Q: A phenylalanine is the only aromatic residue in this site, which lies on a polymer-forming cytoskeletal protein from a Kerfeldbacteria bacterium.

The target sequence, possibly one domain of the protein, is: MFDNRDKRTGETETIIGPTVQVEGNFQGAGDVVVEGQLSGTLKTQKSLRVGEQARVKADVEASDVFVSGEIRGNVKARGRLELTATGKVLGNIETATLVVAEGAVLHGKVTMAGKDALPLEPLEAERPVTGKKNQKSQDGK

The starting design, a 64-residue minibinder, is: SSFRLNADVIAVGNGTVFRLRSRREARRLLRFLRRQLRGRDYELERDGNYVYLVVKGPLRLEAQ

This is the structural model for those sequences.
Amino acid sequence: MFDNRDKRTGETETIIGPTVQVEGNFQGAGDVVVEGQLSGTLKTQKSLRVGEQARVKADVEASDVFVSGEIRGNVKARGRLELTATGKVLGNIETATLVVAEGAVLHGKVTMAGKDALPLEPLEAERPVTGKKNQKSQDGK
Amino acid sequence: SSFRLNADVIAVGNGTVFRLRSRREARRLLRFLRRQLRGRDYELERDGNYVYLVVKGPLRLEAQ
């Protein structure tokens, strides 16, 4: 009951602390946690977590995105975008799965991979009907 | 107080590369990270108008 746990294959986790402001383009392959501020672009192959105090003014692309703070910009979550009760996203969203807790704020157009995108909330965003295709699962498992 | 970082950041393969506009910004970042970088490998390289700081291993951009 063992033997293959010794492989440390995880990518580097990046943490941006609450007193840090980053201006520029971030690209990564690992999990990213933002507790401070970031402007520019943010792209990672794994998850992005935006803490309650965090403010992200950027276009974001990640596999999964968890938002407790604020994102101003477009968000592409290839798998799941989840907004907690304190989360705010102002911008257009593309994701396969969208979870919105009571109290979250979402303002913008939502496009759902693999389904016709319907807003989860009564938003004033444009309808996301731009040639909706079936889902594009990259889930190799 | 806050720390402002103007940089492009590439975090792959268990390492982080900062592309900075000047040696001054690189020194500011190294000063900010000094406690975390004690005893750790990092490289500072200049290429054209940019300075690159390469840090291996976990990195937290946060006050100590």
């Amino acid at each position: 009951m063992f033997d293959n746990r010794d492989k440390r294959t995880g990518e580097t986790e990046t943490i941006i602390g609450p007193t840090v402001q980053v201006e520029g383009n971030f690209q990564g392959a690992g999990d990213v946690v933002v507790e401070g501020q970031l402007s520019g672009t943010l792209k990672t192959q794994k998850s992005l977590r935006v803490g309650e105090q965090a403010r992200v003014k950027a276009d974001v692309e990640a596999s999964d995105v968890f938002v407790s703070g604020e994102i101003r910009g477009n968000v592409k979550a290839r798998g799941r975008l989840e907004l907690t009760a304190t989360g705010k996203v102002l911008g257009n969203i593309e994701t396969a799965t969208l979870v919105v807790a009571e109290g979250a704020v979402l303002h913008g157009k939502v496009t759902m991979a693999g389904k016709d995108a319907l807003p989860l909330e009564p938003l004033e965003a444009e309808r996301p009907v731009t040639g909706k295709k079936n889902q594009k699962s990259q889930d190799g498992k | 107080s806050s720390f402002r970082l103007n940089a492009d950041v590439i975090a792959v393969g268990n390492g982080t590369v900062f592309r900075l506009r000047s040696r001054r910004e690189a020194r500011r970042l190294l000063r900010f990270l000094r406690r975390q970088l004690r005893g750790r490998d990092y490289e500072l390289e200049r290429d054209g108008n940019y300075v690159y700081l390469v840090v291996k291993g976990p990195l937290r951009l946060e006050a100590q």

How do the two meet?

A: The binder's first strand pairs with the target backbone from Thr19 to Ala29, setting binder Val9 and Ala11 against that phenylalanine, Phe26. The binder's helix rests Phe32 on target Val20, and a loop near its C-terminus lies along target Ile15 to Gly17. All structures and binding effects here are computed predictions, not laboratory measurements. Each variant is built on and compared with the incumbent, the best design so far.

Q: What does L61H do?

A: Binder Leu61, in that loop, makes backbone hydrogen bonds with target Ile15 and Gly17 and nestles against Ile16 and Val20. With histidine, predicted affinity decreases sharply, and the binder has no reliable placement. A polar ring probably suits this hydrophobic patch poorly.

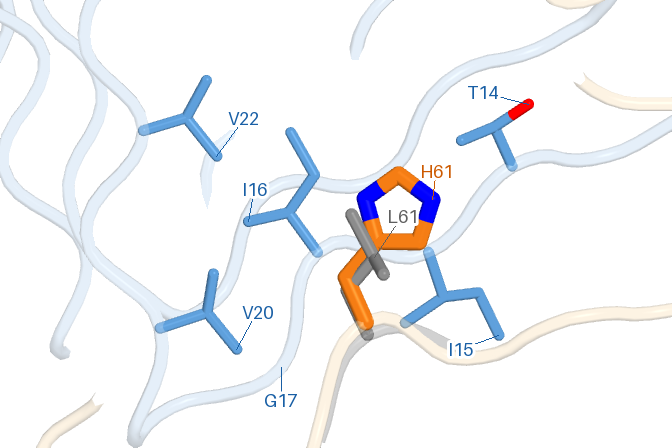
L61H is shown with the old side chain in gray, the new in orange, and target residues including Ile16 and Val20 in blue. In every panel, a dashed line is a polar contact in that particular model; the text follows the consensus of the predictions, so the two can differ.

Q: What about L5H/E62L?

A: Binder Leu5, in the first strand, pairs with the backbone of target Gln21 and Glu23 and leans on Val22. Binder loop residue Glu62 only grazes target Ile15, Gly17 and Val20. The pair is predicted to be very harmful, leaving no dependable complex. Losing Leu5 is a plausible cause, but this variant cannot separate the mutations.

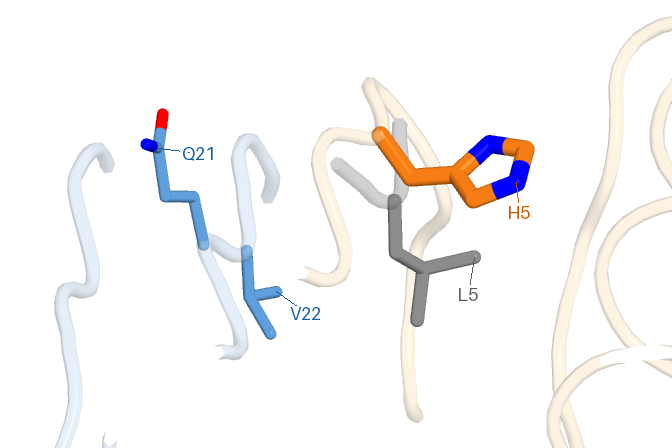
L5H appears beside target Gln21 and Val22, with the variant overlaid on the earlier design's pose.

Q: And L61M, at the leucine touching target Ile16 and Val20?

A: Predicted affinity decreases. Methionine keeps the backbone bonds and the Val20 contact but loses Ile16, while binder Gly13 gains a backbone bond with target Thr12. Leucine's branched shape seems to fit better than an unbranched chain.

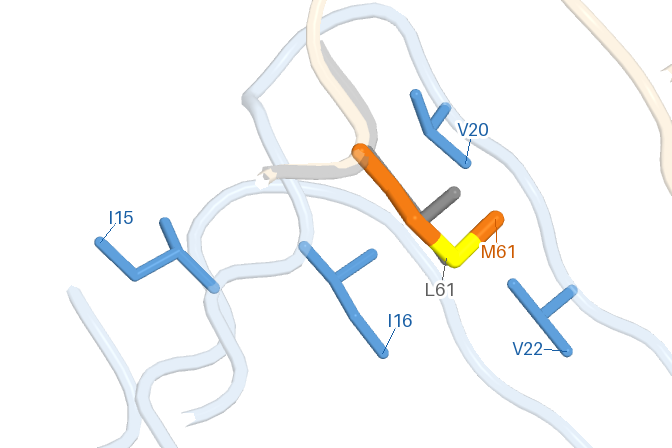
L61M is shown with target Ile15, Ile16, Val20 and Val22.

Q: How does L61A, at the same leucine, fare?

A: It is predicted to be very harmful, and no trustworthy binding arrangement emerges. A methyl group is probably too short to cover target Ile16 and Val20.

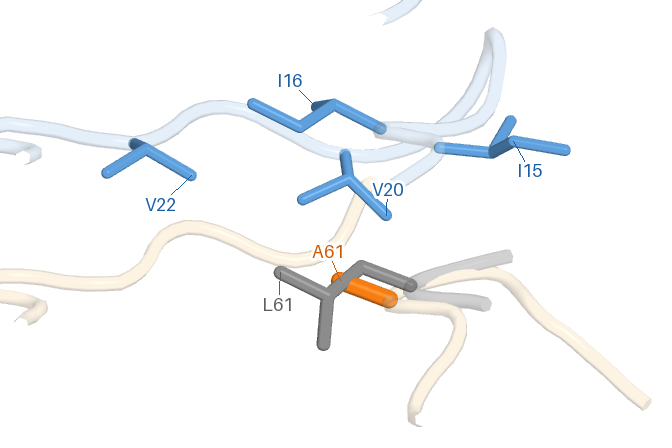
Target Ile15, Ile16, Val20 and Val22 are drawn around L61A.

Q: What happens with S2N/V9A?

A: Binder Ser2, in the opening loop, hydrogen-bonds to target Gln21. Binder Val9 pairs with the backbone of target Asn25 and Gln27 and touches Phe26. Predicted affinity decreases greatly, and the binder's position becomes uncertain. Reduced cover for Phe26 could explain this, though neither mutation is isolated.

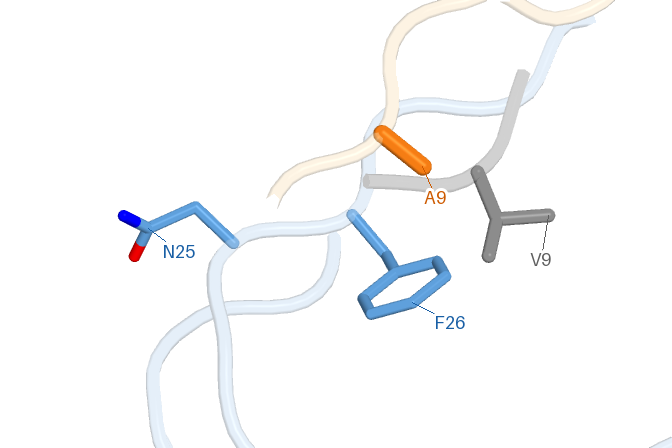
V9A is shown with target Asn25 and Phe26.

Q: What if that serine, bonded to target Gln21, changes alone in S2P?

A: Predicted affinity increases, and this variant becomes the incumbent. Pro2 rests against Gln21, and binder Arg4 gains packing there too. The serine's hydrogen bond appears dispensable, and proline may stiffen the entry to the strand.

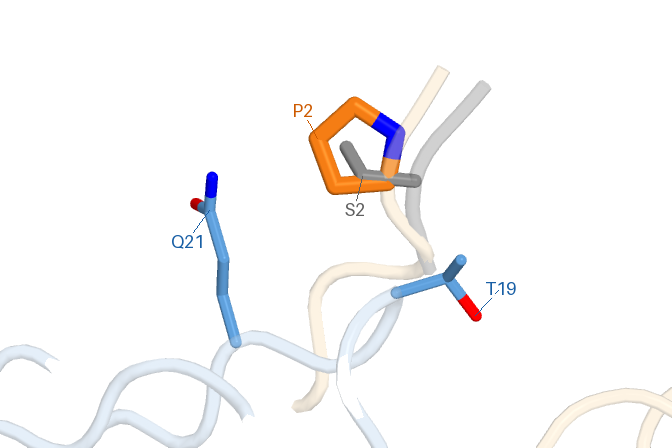
S2P appears with target Thr19 and Gln21.

Q: What does D8K do?

A: Binder Asp8, in the first strand, hydrogen-bonds to both the backbone and side chain of target Asn25. Lysine is predicted to be very harmful, with no convincing docked structure. Its side chain cannot accept hydrogen bonds as a carboxylate does, which may be why.

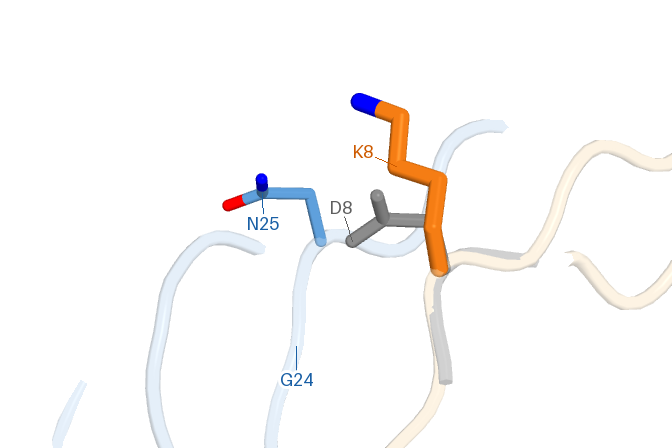
D8K is shown near target Gly24 and Asn25, with the variant overlaid on the earlier design's pose.

Q: And A7S/A63V?

A: Binder Ala7, midway along the first strand, pairs with the backbone of target Glu23, while binder loop residue Ala63 just brushes target Thr19. Predicted affinity decreases steeply. No reliable complex remains to show which mutation matters, or why.

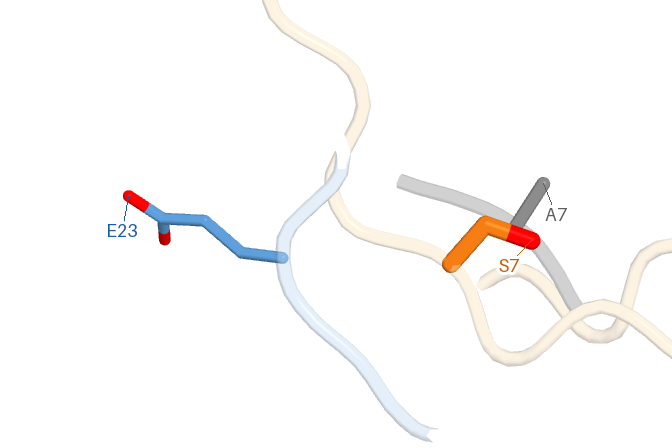
A7S is drawn beside target Glu23.

Q: What about L5H alone, at the leucine leaning on target Val22?

A: It is predicted to be very harmful, and the binder again lacks a settled position. The mutation therefore does damage without E62L, perhaps because a polar ring fits badly against Val22.

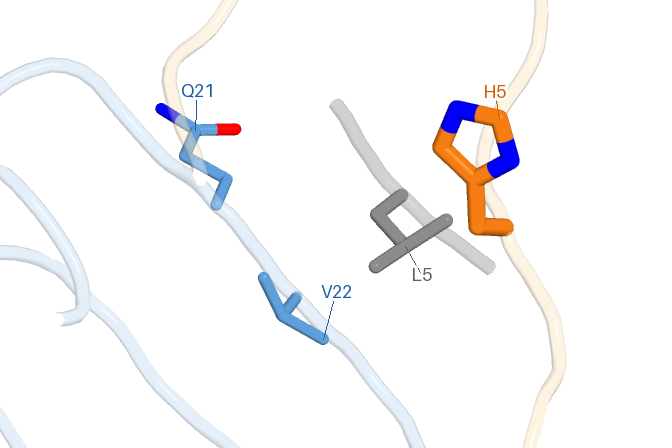
L5H is shown with target Gln21 and Val22.

Q: How does L30A/R40Q turn out?

A: Neither Leu30, in the binder's helix, nor Arg40, in one of its loops, touches the target consistently. Predicted affinity decreases sharply, with no dependable placement. Interface contacts do not explain this, though the binder's own fold might be disturbed.

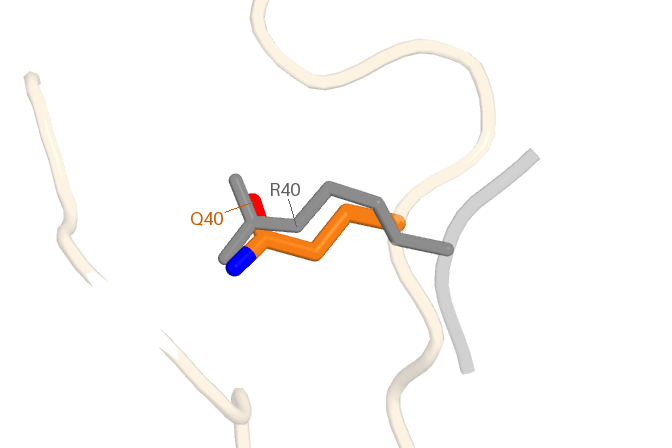
R40Q is shown with the variant overlaid on the earlier design's pose and no target residue close enough to draw.

Q: What comes of V12E/T16Y?

A: Binder Val12, late in the first strand, sits against target Gly28 and Ala29. Binder Thr16, in the second strand, has no lasting target contact. The pair is predicted to be helpful and joins S2P in the incumbent.

Glu12 keeps the valine's contacts and adds a hydrogen bond to target Gln27. Tyr16 lies against target Thr12 and Thr14, hydrogen-bonding to Thr14 and the backbone of Glu13. Meanwhile, binder Gly13 loses a backbone bond to target Thr12, and binder Leu61 comes off target Val20. The longer side chains probably extend the interface onto polar surface, but neither can take sole credit.

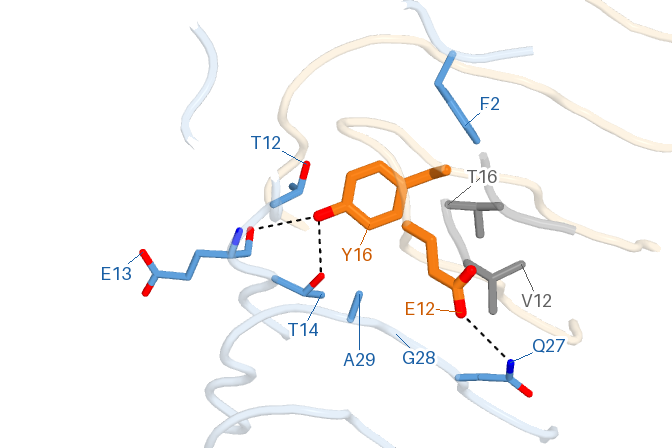
V12E/T16Y appears with target residues including Thr12, Glu13, Thr14, Gln27, Gly28 and Ala29.

Q: And A63S, at the alanine that brushes target Thr19?

A: It is predicted to be harmless, with no clear gain, so the incumbent stays. Serine also only skims Thr19, suggesting that this contact contributes little.

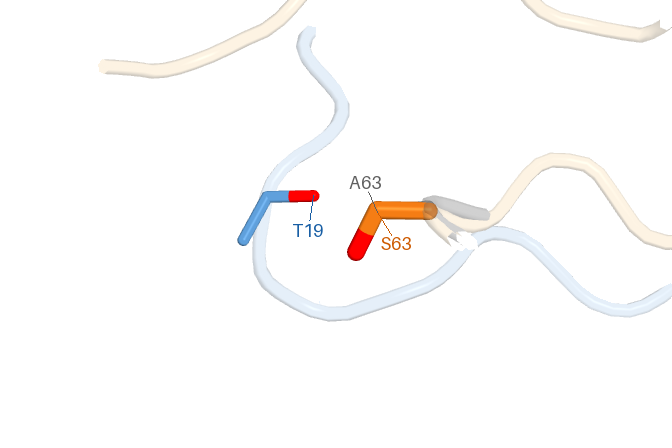
A63S is shown beside target Thr19.

Q: What does R4Q do?

A: Binder Arg4, in the first strand, hydrogen-bonds to target Gln21. Predicted affinity is about unchanged, and arginine is retained. Glutamine makes only glancing contact with target Gln21 and Glu23, so the hydrogen bond seems to matter little.

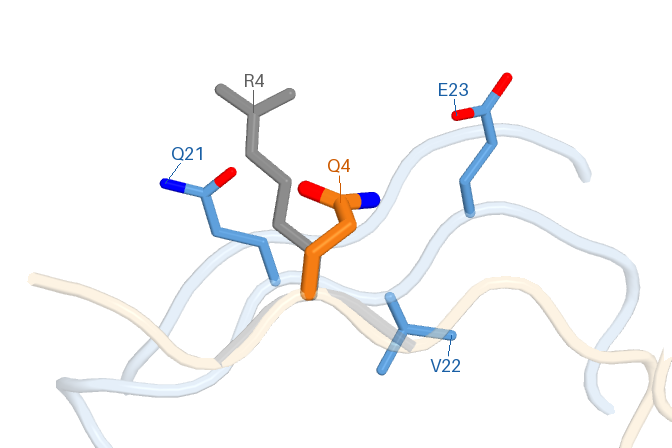
R4Q is drawn with target Gln21, Val22 and Glu23.

Q: What about L5T, at the strand leucine beside target Val22?

A: Predicted affinity decreases. Threonine keeps the backbone pairing and still touches Val22, and binder Asp8 gains packing against target Asn25. However, binder Glu12 loses target Gln27, Gly28 and Ala29. Taken with L5H, this suggests that position 5 prefers a sizeable nonpolar side chain, though the local contacts do not explain the distant loss.

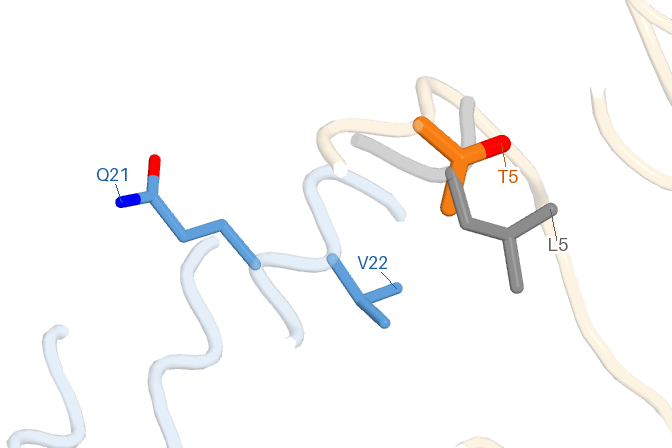
L5T appears with target Gln21 and Val22.

Q: And R4K, at the arginine bonded to target Gln21?

A: The mutation is predicted to be neutral and is not carried forward. Lysine lies against Gln21 without the hydrogen bond, again suggesting a tolerant position.

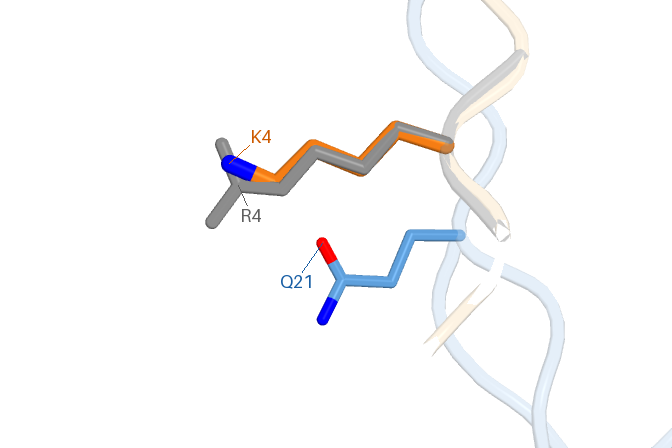
R4K is shown next to target Gln21.

Q: How does V9I fare, at the valine touching target Phe26?

A: Predicted affinity increases, and Ile9 enters the incumbent. It keeps the Phe26 contact and the backbone bonds with target Asn25 and Gln27, while binder Asp8 gains packing against Asn25. Isoleucine retains the beta-branching that suits a strand, and its extra carbon may fill the space by the ring more fully.

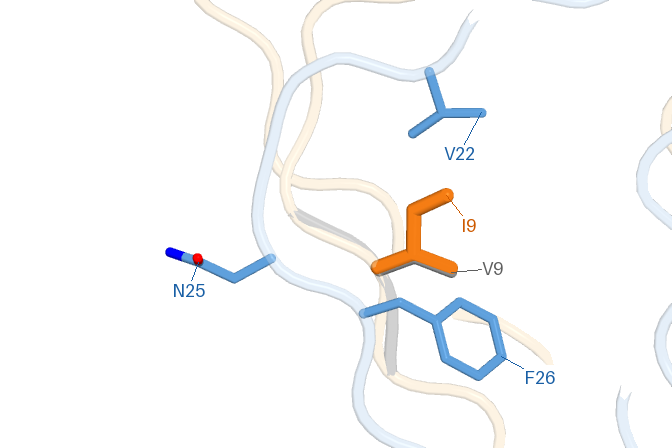
V9I is drawn with target Val22, Asn25 and Phe26.

Q: What happens with I9V/Y16T?

A: Binder Ile9 contacts target Phe26, while binder Tyr16 touches and hydrogen-bonds to target Thr14. Reverting both is predicted to be very harmful. Val9 keeps the same partners, but Thr16 has no stable contact, and binder Glu12 loses target Gln27, Gly28 and Ala29. The drop is larger than the gain from V9I, which suggests that Tyr16 contributes, perhaps by steadying this end of the interface.

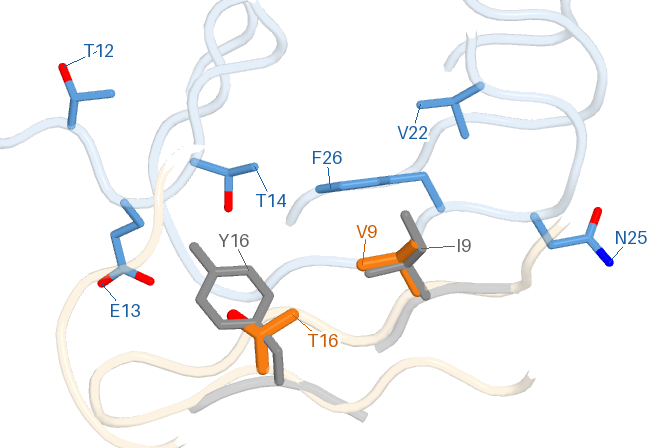
I9V/Y16T is shown with target residues including Thr12, Thr14, Asn25 and Phe26.

Q: What does L61D do?

A: In the incumbent, Leu61 pairs with the backbone of target Ile15 and Gly17 and rests on Ile16. Predicted affinity decreases greatly. Asp61 has no lasting target contact, and the binder shifts: its Leu5 and Ile9 meet target Phe2, its Tyr16 meets target Asn4, and its Glu12 loses target Gln27 through Ala29. A charge is probably costly on this hydrophobic patch.

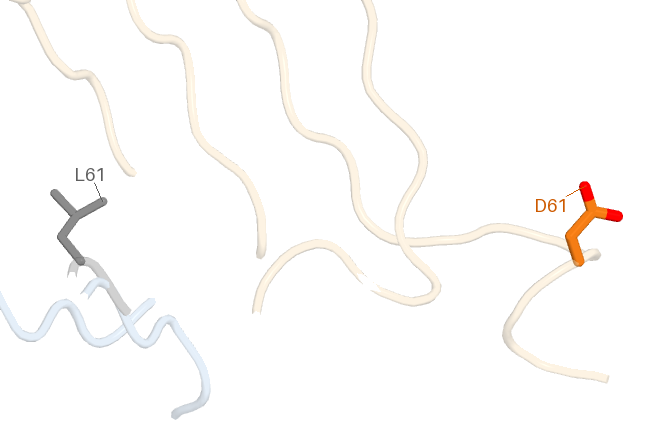
L61D is shown with the old binder overlaid on the new pose and no target residue close enough to draw.

Q: And A7N, at the alanine paired with target Glu23?

A: It is predicted to be very harmful. Asn7 keeps the backbone pairing, yet binder Glu12 again loses target Gln27, Gly28 and Ala29. The local contacts give no explanation. A preference for a small nonpolar residue would fit both this variant and A7S/A63V.

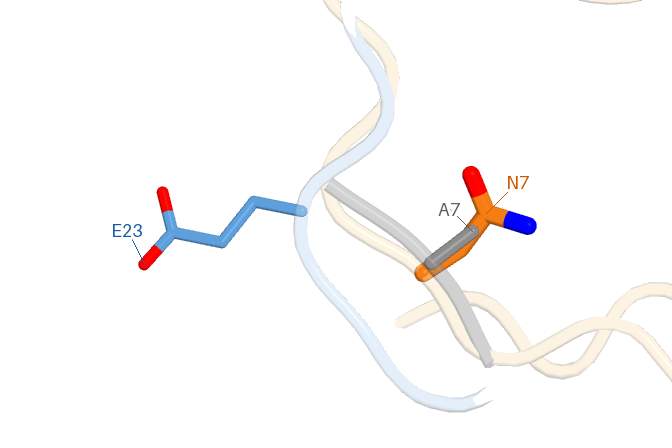
A7N appears beside target Glu23.

Q: Which design is best overall?

A: The incumbent carrying S2P/V9I/V12E/T16Y. Its predicted affinity is far higher than the starting design's, and its interface is modelled with confidence.

Its sequence is: SPFRLNADIIAEGNGYVFRLRSRREARRLLRFLRRQLRGRDYELERDGNYVYLVVKGPLRLEAQ

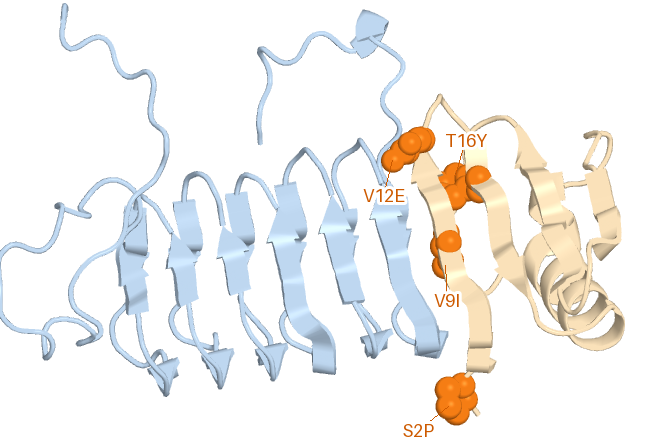
The whole final complex is shown with the target in pale blue, the binder in pale orange, and side chains that differ from the start as orange spheres.

Q: What does this target want from a binder?

A: The predictions favor a strand that pairs with target Thr19 through Ala29, using the backbone of binder positions 3, 5, 7, 9 and 11. Along it, they favor leucine at 5, alanine at 7, aspartate at 8 to hydrogen-bond with target Asn25, and isoleucine at 9 against target Phe26. Beside that strand, binder position 61 does best with leucine on target Ile16, where even methionine falls short. At the edges, proline at 2 is favored against target Gln21, as are glutamate at 12 and tyrosine at 16 together, reaching target Gln27 and Thr14.

Binder position 4 tolerates glutamine or lysine, and 63 tolerates serine. The predictions argue against polar replacements at 5 or 61, a short side chain at 61, asparagine at 7 and lysine at 8. They also caution against assuming that residues away from the interface are free to change.